The starting design is a nanobody directed at 6-carboxy-5,6,7,8-tetrahydropterin synthase from Gammaproteobacteria. All structures and outcomes here are computed, and none has been tested by experiment.

Target sequence: MLDNNTFMIKVTIKHAFQAAVSLRNYDGPCAQLHGHTYKVSATFSAIKTTNDMVIDFYEAKKWIEETVKPLDYSHINTVKPFDRINPTSENICYWIYQTLQEKIPNSIAIQSVTLAENDTCHVTYEPDAKNQ

Starting nanobody: DVQLVESGGGLVHPGGSLRLSCAASGRLSNVNVMGWFRQAPGKDREFVAAIYVSFGTTYYADSVQGRFTISRDNDKNSVYLQMNSLKPEDTAVYYCAAARSLKRLLQPENVDYWGRGTQVTVSS

Here is the predicted structure of the unmutated complex.
């Protein structure tokens, strides 16, 4: 089948969760237990081959909500793997991406995951574009 | 194209040990999980073990739990399978696999990268 009538659609879903963290092996204030309202933004993509919806906002919100549920209202340092891995925003962001990959349908790709620990600082993980 | 290359197979007596290695010939795109499958003659390919390459969480088939250990190196391009207490029923071609999720790895048709396999034979 020729793909002349196909194109990529991207959907971005935002979600917030509350958590406490402390950084290990760190000399700054973040070594003390402190809290963040973390804001997650995930961008999903799919190839549109029909006139019907290819990415349902309701389902996408559920993927993100289920992914962050173990972190929400938690001390992240006690949630695996952060009981061993330093819960930096970089590591938390990648963990969210990795976990989200387990929940999405095979037809959906993740373009990026962004984790903001406050209004001014955020980390983005972008998977390689190869074969997306 | 990037290829997964297995090594370390061979012939061993029951109760013996082997260590399999799997290395990528280049950069693996979007791989989060690597693992091992095996296929005995006349049987379907079956899951053996998997590891999340960044954080090290492991999963094992019941038949190998406690005898086999999967591990990865620091650059996350290579995985190993330490096989102890080998039995004749472990005889198979062992395949390295890589995928973007465990869900995909466990569905062989959705695996992103396969190796060519290495023969393991356990016999007297």
């Amino acid at each position: 089948m020729l793909d002349n009538n196909t194109f990529m659609i991207k959907v971005t879903i935002k979600h917030a969760f509350q958590a406490a963290v402390s950084l290990r092996n760190y000399d700054g204030p973040c070594a003390q237990l402190h809290g963040h309202t973390y804001k997650v933004s995930a961008t999903f993509s799919a190839i549109k081959t029909t006139n019907d919806m290819v990415i349902d906002f309701y389902e996408a919100k559920k993927w993100i909500e289920e992914t962050v549920k173990p972190l929400d209202y938690s001390h992240i340092n006690t949630v695996k793997p952060f009981d061993r891995i330093n819960p930096t925003s970089e590591n938390i962001c990648y963990w969210i991406y990795q976990t989200l990959q387990e929940k999405i349908p095979n037809s959906i790709a993740i373009q990026s995951v962004t984790l903001a620990e406050n209004d001014t600082c955020h980390v983005t993980y972008e998977p390689d574009a190869k074969n997306q | 194209d990037v290829q997964l290359v297995e090594s370390g197979g061979g012939l061993v007596h029951p109760g013996g040990s082997l260590r399999l290695s799997c290395a990528a010939s280049g950069r693996l795109s979007n791989v989060n999980v690597m693992g091992w499958f095996r296929q005995a003659p006349g049987k379907d390919r079956e899951f053996v073990a998997a590891i999340y390459v960044s954080f090290g969480t492991t999963y094992y088939a019941d038949s190998v739990q406690g005898r086999f250990t999967i591990s990865r190196d620091n650059d996350k391009n290579s995985v190993y399978l330490q096989m102890n207490s080998l039995k004749p029923e472990d005889t198979a071609v062992y395949y390295c696999a890589a995928a973007r999720s465990l869900k995909r790895l466990l569905q062989p048709e959705n695996v992103d990268y396969w190796g060519r396999g290495t023969q393991v034979t356990v016999s007297s």

Numbering runs sequentially along each chain, not by an antibody scheme, and mutations are always in the binder.

The nanobody lays its three CDR loops over a target helix and the neighboring loops. In CDR1, Arg27 forms a salt bridge with target Asp128, and Asn32 hydrogen-bonds to target Tyr94. In CDR2, Phe55 nestles among target Pro81, Ile85, Tyr94, Trp95 and Gln98, while Tyr52 hydrogen-bonds to target Glu102. CDR3 follows the target from Gln101 to Asn106, largely through hydrogen bonds involving the backbone.

## Design 1

What happens with Arg27 to Asn, Tyr52 to His, Phe55 to Val and Asn110 to Trp?

Prediction: Computed binding goes down sharply, and the model cannot place the binder reliably. Asn27 lacks the charge to pair with target Asp128, His52 has less reach toward target Glu102, and Val55 is much smaller than the ring it replaces. Any of these could matter, as could the added bulk at 110. The starting design stays.

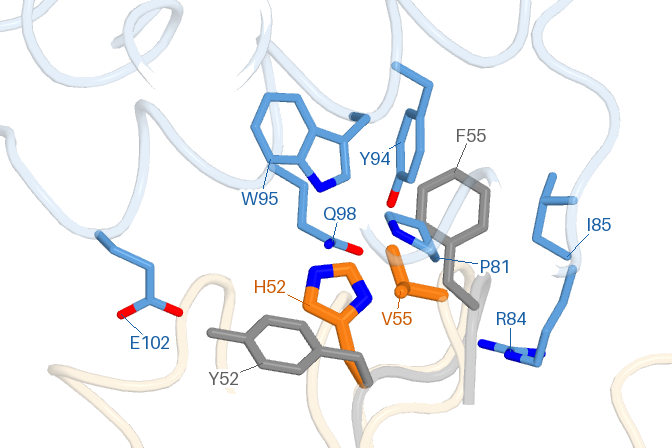
Phe55 to Val and Tyr52 to His, overlaid on the earlier pose, with old side chains gray, new ones orange and target residues, including Tyr94, Trp95 and Glu102, blue. Only one of the repeated predictions is pictured each time, with dashes for its possible hydrogen bonds; the text counts only contacts that most of the models share.

## Design 2

How does the binder fare with Asn30 to Val and Lys103 to Ala?

Prediction: The pair is strongly disfavored by the calculation, and no dependable pose emerges. Binder Asn30 and Lys103 hydrogen-bond to the backbone of target Asp128 and Ile104, respectively. Neither new side chain can form hydrogen bonds, which may explain the loss.

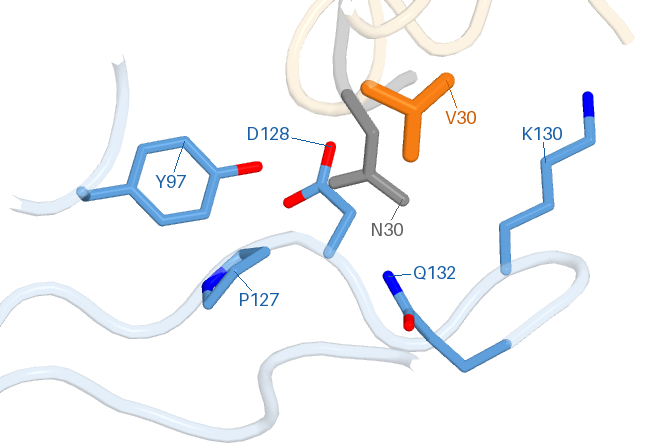
Asn30 to Val, overlaid on the earlier pose near target Pro127 and Asp128.

## Design 3

What does Asn30 to Asp do alone?

Prediction: The modelled interaction gets weaker. Asp30 loses the hydrogen bond to target Asp128 and only grazes target Tyr97 and Pro127. Aspartate matches asparagine in shape, but it has no donor group and brings negative charge near Asp128, both plausible costs.

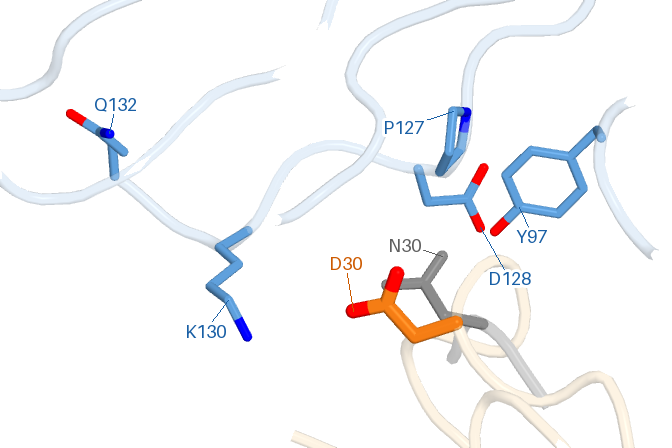
Asn30 to Asp, near target Tyr97, Pro127 and Asp128.

## Design 4

What if Asn30 to Asp comes with Arg104 to Tyr?

Prediction: This design is far less likely to bind, by the model, and its placement is uncertain. The drop exceeds that for Asp30 alone, suggesting that tyrosine adds a cost, perhaps by giving up binder Arg104's hydrogen bond to the backbone of target Asn106.

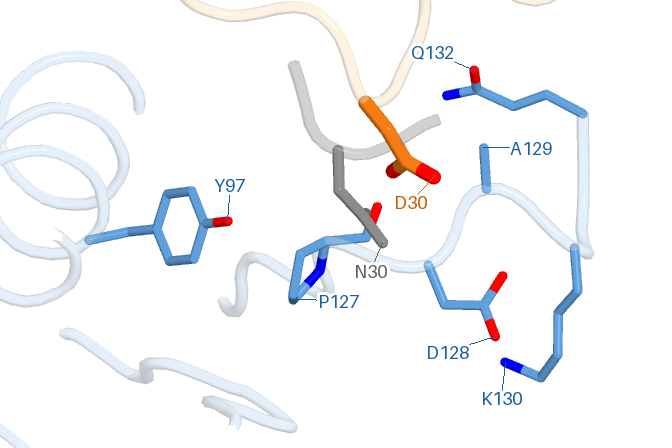
Asn30 to Asp, with target Pro127, Asp128 and Lys130.

## Design 5

What follows from Phe55 to Tyr and Arg104 to Lys?

Prediction: Computed binding falls steeply, leaving no trustworthy pose. Both swaps look conservative, yet Tyr55 adds a hydroxyl in a largely hydrophobic target pocket, and Lys104 offers fewer ways to hydrogen-bond with target Asn106. Either could be responsible.

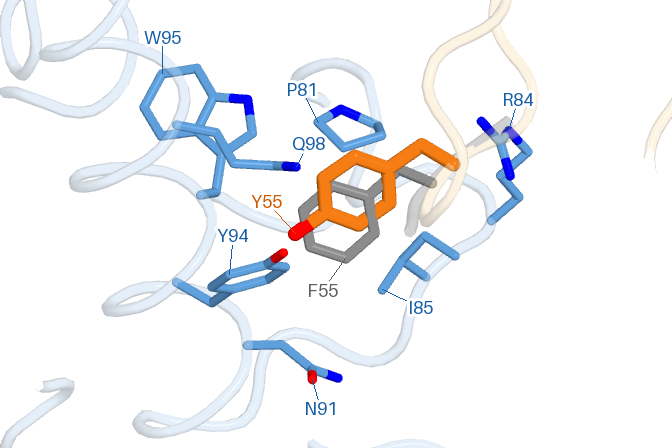
Phe55 to Tyr, among target Pro81, Ile85, Tyr94 and Trp95.

## Design 6

What is the effect of Ser54 to Tyr?

Prediction: The mutation is predicted to boost binding. Serine only rests against target Tyr94, whereas tyrosine keeps that contact and reaches target Asn91 with a new hydrogen bond. A long aromatic side chain with a polar tip seems to suit this part of the helix. This becomes the best design so far.

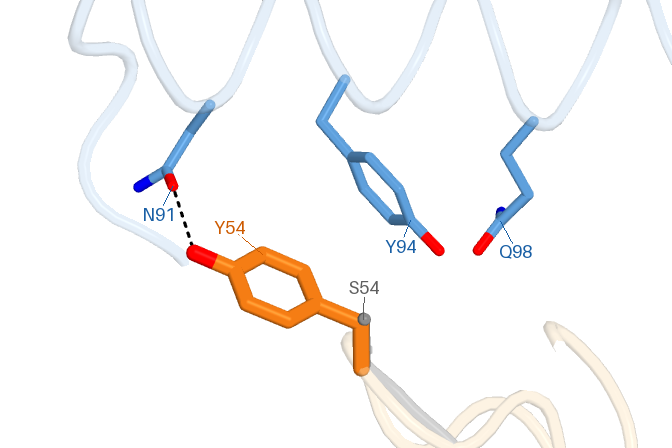
Ser54 to Tyr, beside target Asn91 and Tyr94.

## Design 7

With Tyr54 in place, what comes of Asn32 to Asp, Tyr52 to His, Tyr54 to Ile and Leu106 to Lys?

Prediction: The set is heavily disfavored by the calculation, which finds no reliable placement. Ile54 cannot hydrogen-bond to target Asn91, and His52 may fall short of target Glu102. Asp32 alters the partner of target Tyr94, while binder Leu106 has no lasting contact to lose. The individual effects cannot be separated.

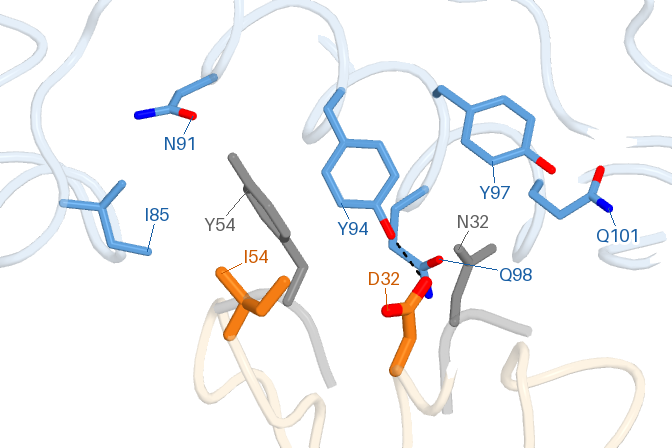
Asn32 to Asp and Tyr54 to Ile, near target Asn91, Tyr94 and Tyr97.

## Design 8

What does Thr57 to Asp change?

Prediction: Computed binding holds about level. Threonine only brushes target Arg84, and aspartate forms a salt bridge with it. The cost of pulling two charges out of water may offset their attraction. The mutation is not kept.

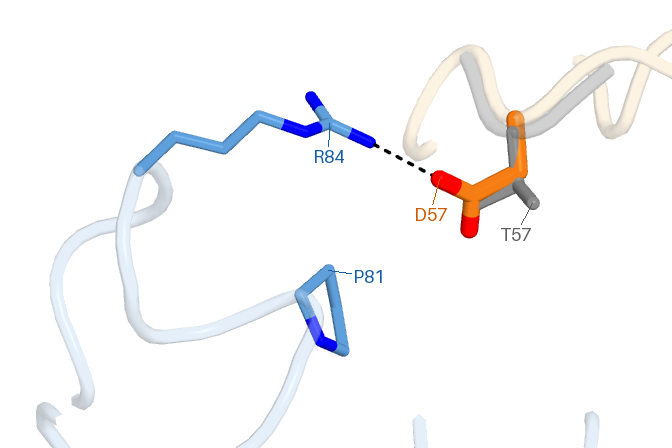
Thr57 to Asp, near target Pro81 and Arg84.

## Design 9

How do Tyr54 to Glu and Ser101 to Tyr play out?

Prediction: They are predicted to diminish binding greatly, and the pose becomes uncertain. Glu54 removes the ring lying against target Tyr94. Binder Ser101 sits close against target Gln101 and Glu102, where a tyrosine may not fit.

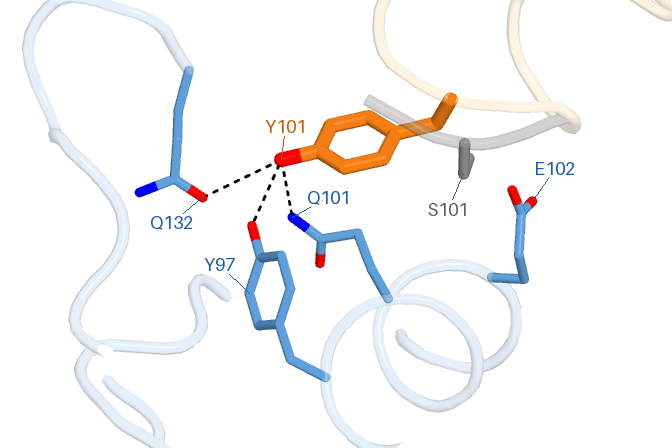
Ser101 to Tyr, beside target Gln101 and Glu102.

## Design 10

What results from Asn30 to Ser, Asn32 to Asp, Thr57 to Asp and Pro108 to Ala?

Prediction: The modelled interaction gets stronger. Asp32 accepts hydrogen bonds from target Tyr94 and Tyr97, where asparagine bonded only to Tyr94. Ser30 rests against target Asp128 without the old hydrogen bond, but binder Arg100 now bonds to that residue's backbone and to target Tyr97. Asp57 pairs with target Arg84, and Ala108 makes no lasting contact.

Asp57 alone changed little, so the richer network around Tyr97 is a plausible source of the gain, though no mutation can be singled out. All four carry forward.

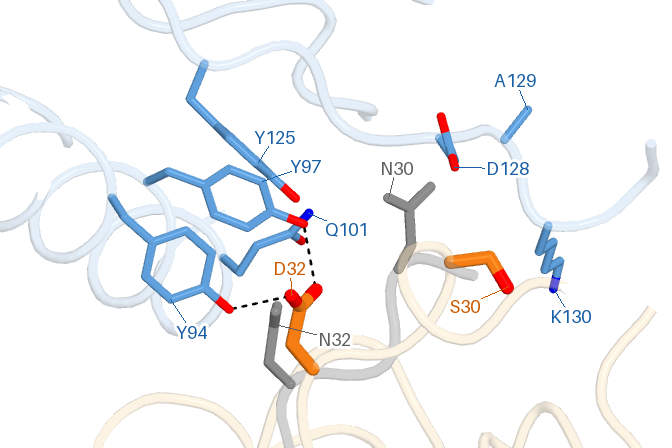
Asn32 to Asp and Asn30 to Ser, with target Tyr94, Tyr97 and Asp128.

## Design 11

What do Leu106 to Lys and Gln107 to Lys contribute?

Prediction: The model finds this design about as likely to bind as the best design so far. Neither CDR3 position holds a contact with the target before or after, so the added charges probably face solvent. Neither is kept.

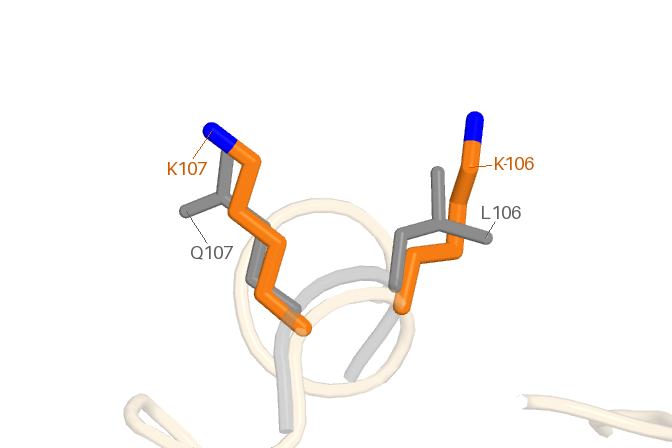
Leu106 to Lys and Gln107 to Lys, with no target residue near enough to draw.

## Design 12

And Gln107 to Lys by itself?

Prediction: The modelled interaction is essentially unchanged. Lysine, like glutamine, finds no steady partner on the target, and Design 10 remains the best design so far.

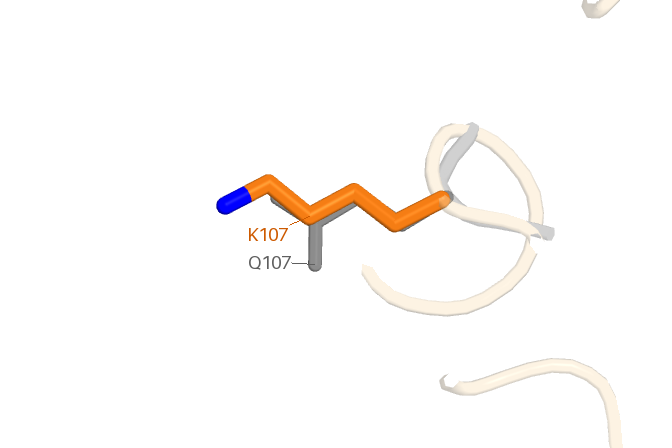
Gln107 to Lys, with no target residue close enough to show.

## Design 13

Where do Leu102 to Val and Asp112 to Asn lead?

Prediction: Computed binding goes up. Val102 keeps the hydrogen bond to target Glu102, which uses the binder's backbone. Asn112 trades a salt bridge with target Lys130 for a hydrogen bond and close contact with target Asn131. Binder Ser30 now meets Lys130 and Phe55 regains target Gln98, while Arg104 leaves target Asn106.

The target's tail appears to settle differently, perhaps helped by the neutral amide, though neither mutation is tested alone. Both carry forward.

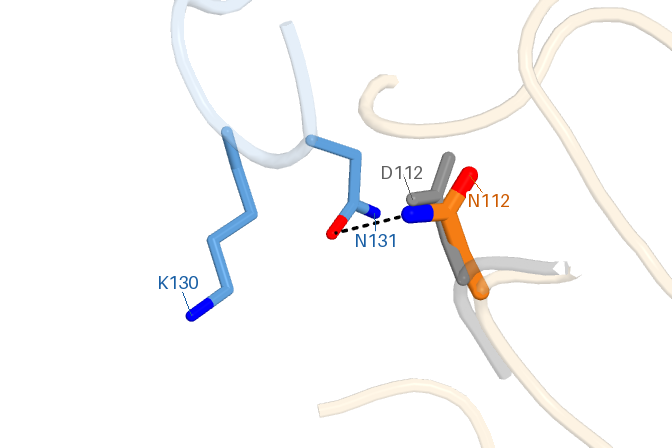
Asp112 to Asn, beside target Lys130 and Asn131.

## Design 14

What about Ser30 to Asn, Asp32 to Glu, Tyr52 to Phe and Arg104 to Asp?

Prediction: The modelled interaction gets much weaker. Positions 30 and 104 both lose hydrogen bonds to target Asn131, and Phe52 lacks the hydroxyl that bonded to target Glu102. Glu32 still bonds to target Tyr94 and Tyr97, but binder Arg100 loses its bond to Tyr97. These losses may add up.

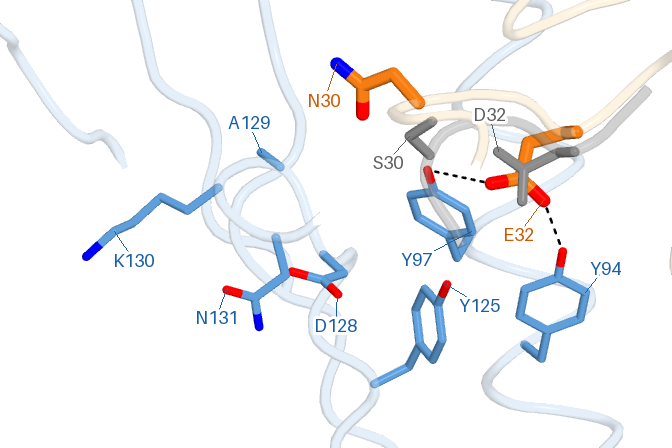
Asp32 to Glu and Ser30 to Asn, near target Tyr94, Tyr97 and Asn131.

## Design 15

How does the model treat Phe55 to Leu, Arg100 to His, Ser101 to Ala and Asn110 to Thr?

Prediction: The design is much less likely to bind, by the model, with no credible pose. Leu55 lacks the flat ring that lies against target Tyr94 and Trp95. His100 probably cannot span target Tyr97, Asp128 and Lys130 as arginine does. Ala101 drops a hydroxyl, and Thr110 may miss the hydrogen bond to target Asn106. The cause could lie with any of them.

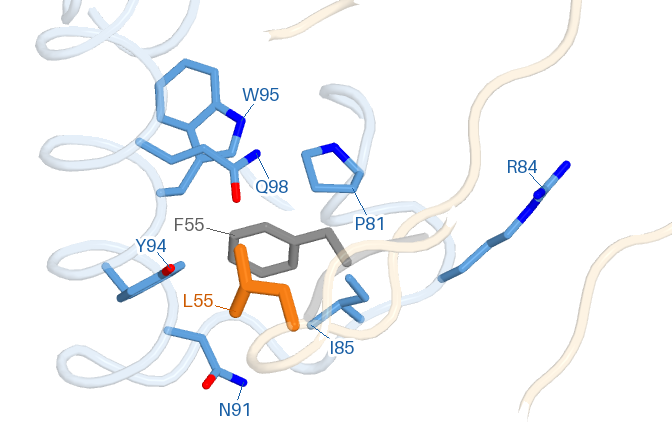
Phe55 to Leu, surrounded by target Pro81, Ile85, Tyr94 and Trp95.

## Design 16

What happens with Ser30 to Asn and Arg100 to Lys?

Prediction: Together they are predicted to diminish binding substantially. Asn30 touches target Asn131 without serine's hydrogen bonds. Lys100 bonds to the backbone of Asn131 but gives up arginine's bonds to target Tyr97, Asp128 and Lys130, and binder Asp32 also loses Tyr97. Arginine's branched tip may hold this network together in a way that charge alone cannot.

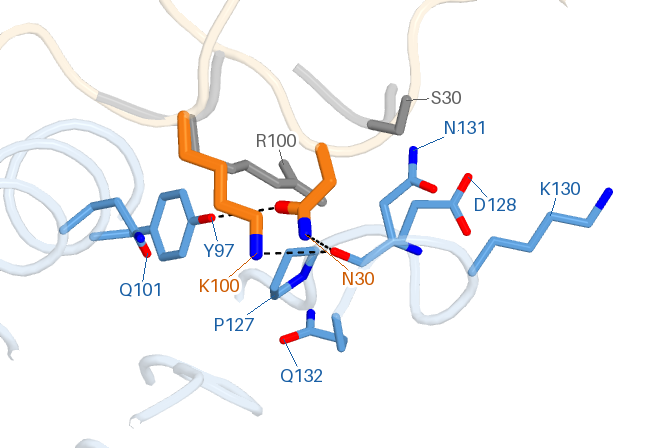
Arg100 to Lys and Ser30 to Asn, near target Tyr97, Asp128, Lys130 and Asn131.

## Design 17

What is the outcome of Val31 to Thr and Ser101 to Glu?

Prediction: Computed binding drops a long way, and the model cannot settle on a pose. Binder Val31 only skims target Asn131. Glu101 is the likelier cause, since it brings bulk and negative charge next to target Glu102, but it is not tested alone.

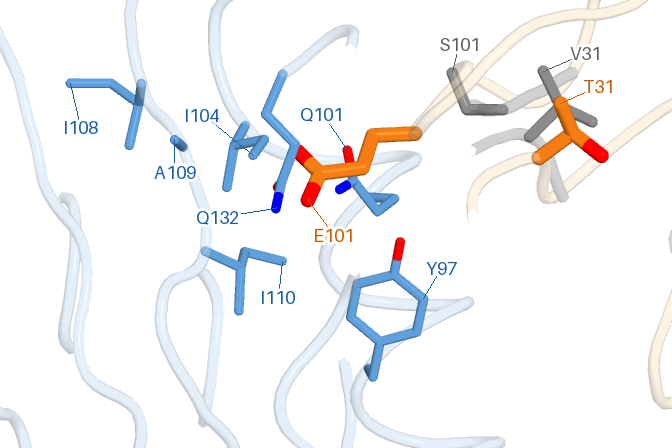
Ser101 to Glu and Val31 to Thr, overlaid on the earlier pose near target Tyr97 and Gln101.

## Design 18

What does Asp57 to Glu do?

Prediction: The calculation has no clear preference. The longer glutamate loses the salt bridge with target Arg84 and makes only glancing contacts, again suggesting that this bridge adds little. Asp57 stays.

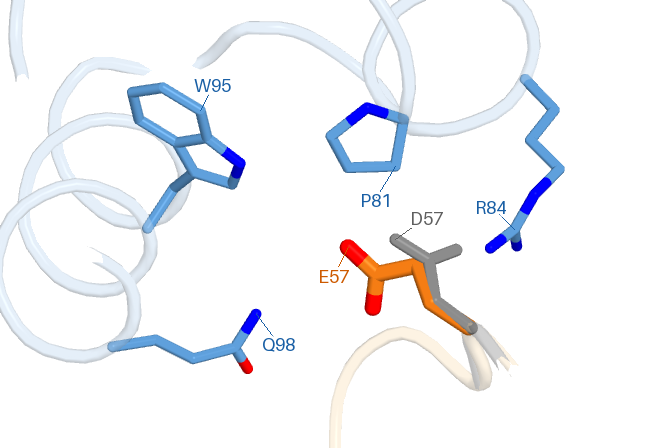
Asp57 to Glu, near target Pro81, Arg84, Trp95 and Gln98.

## What the predictions favor

Design 13 is the best overall, with a confidently modelled interface and far stronger predicted binding than the start. It carries Asn30 to Ser, Asn32 to Asp, Ser54 to Tyr, Thr57 to Asp, Leu102 to Val, Pro108 to Ala and Asp112 to Asn.

Final nanobody: DVQLVESGGGLVHPGGSLRLSCAASGRLSSVDVMGWFRQAPGKDREFVAAIYVYFGDTYYADSVQGRFTISRDNDKNSVYLQMNSLKPEDTAVYYCAAARSVKRLLQAENVNYWGRGTQVTVSS

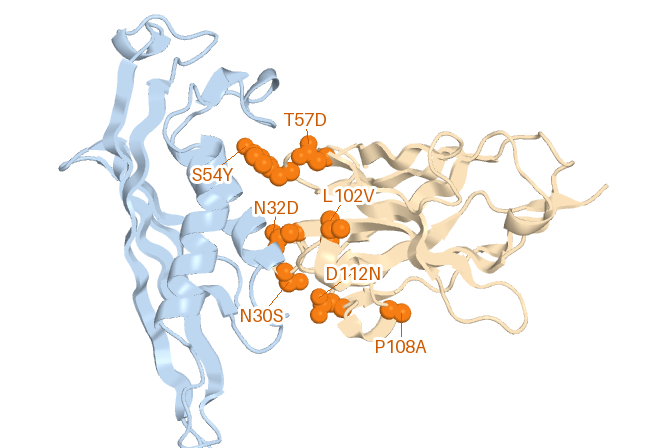
The final complex, with the target pale blue, the binder pale orange and side chains that differ from the start as orange spheres.

Along the target helix, the predictions favor aromatic binder residues: Phe55 in the pocket by Ile85 and Trp95, Tyr54 reaching Asn91, and Tyr52 bonding to Glu102. Only Tyr54 is supported by a single mutation, so the other preferences are inferred from combinations.

Toward the target's tail, they favor a polar network. Binder Asp32 accepts hydrogen bonds from target Tyr94 and Tyr97, Arg100 links Tyr97 to the tail's backbone, Ser30 and Asn112 meet Asn131, and Arg27 pairs with Asp128. Beside target Glu102, the favored arrangement is a small serine at binder position 101, followed by backbone hydrogen bonds from 102 and 103.

The predictions argue against aspartate at binder position 30 and, less directly, against bulky or acidic residues at 101 and replacing Phe55, Arg100 or Arg104, even with similar side chains. The changes tried at binder positions 57, 106 and 107 make little computed difference on their own or as a neighboring pair.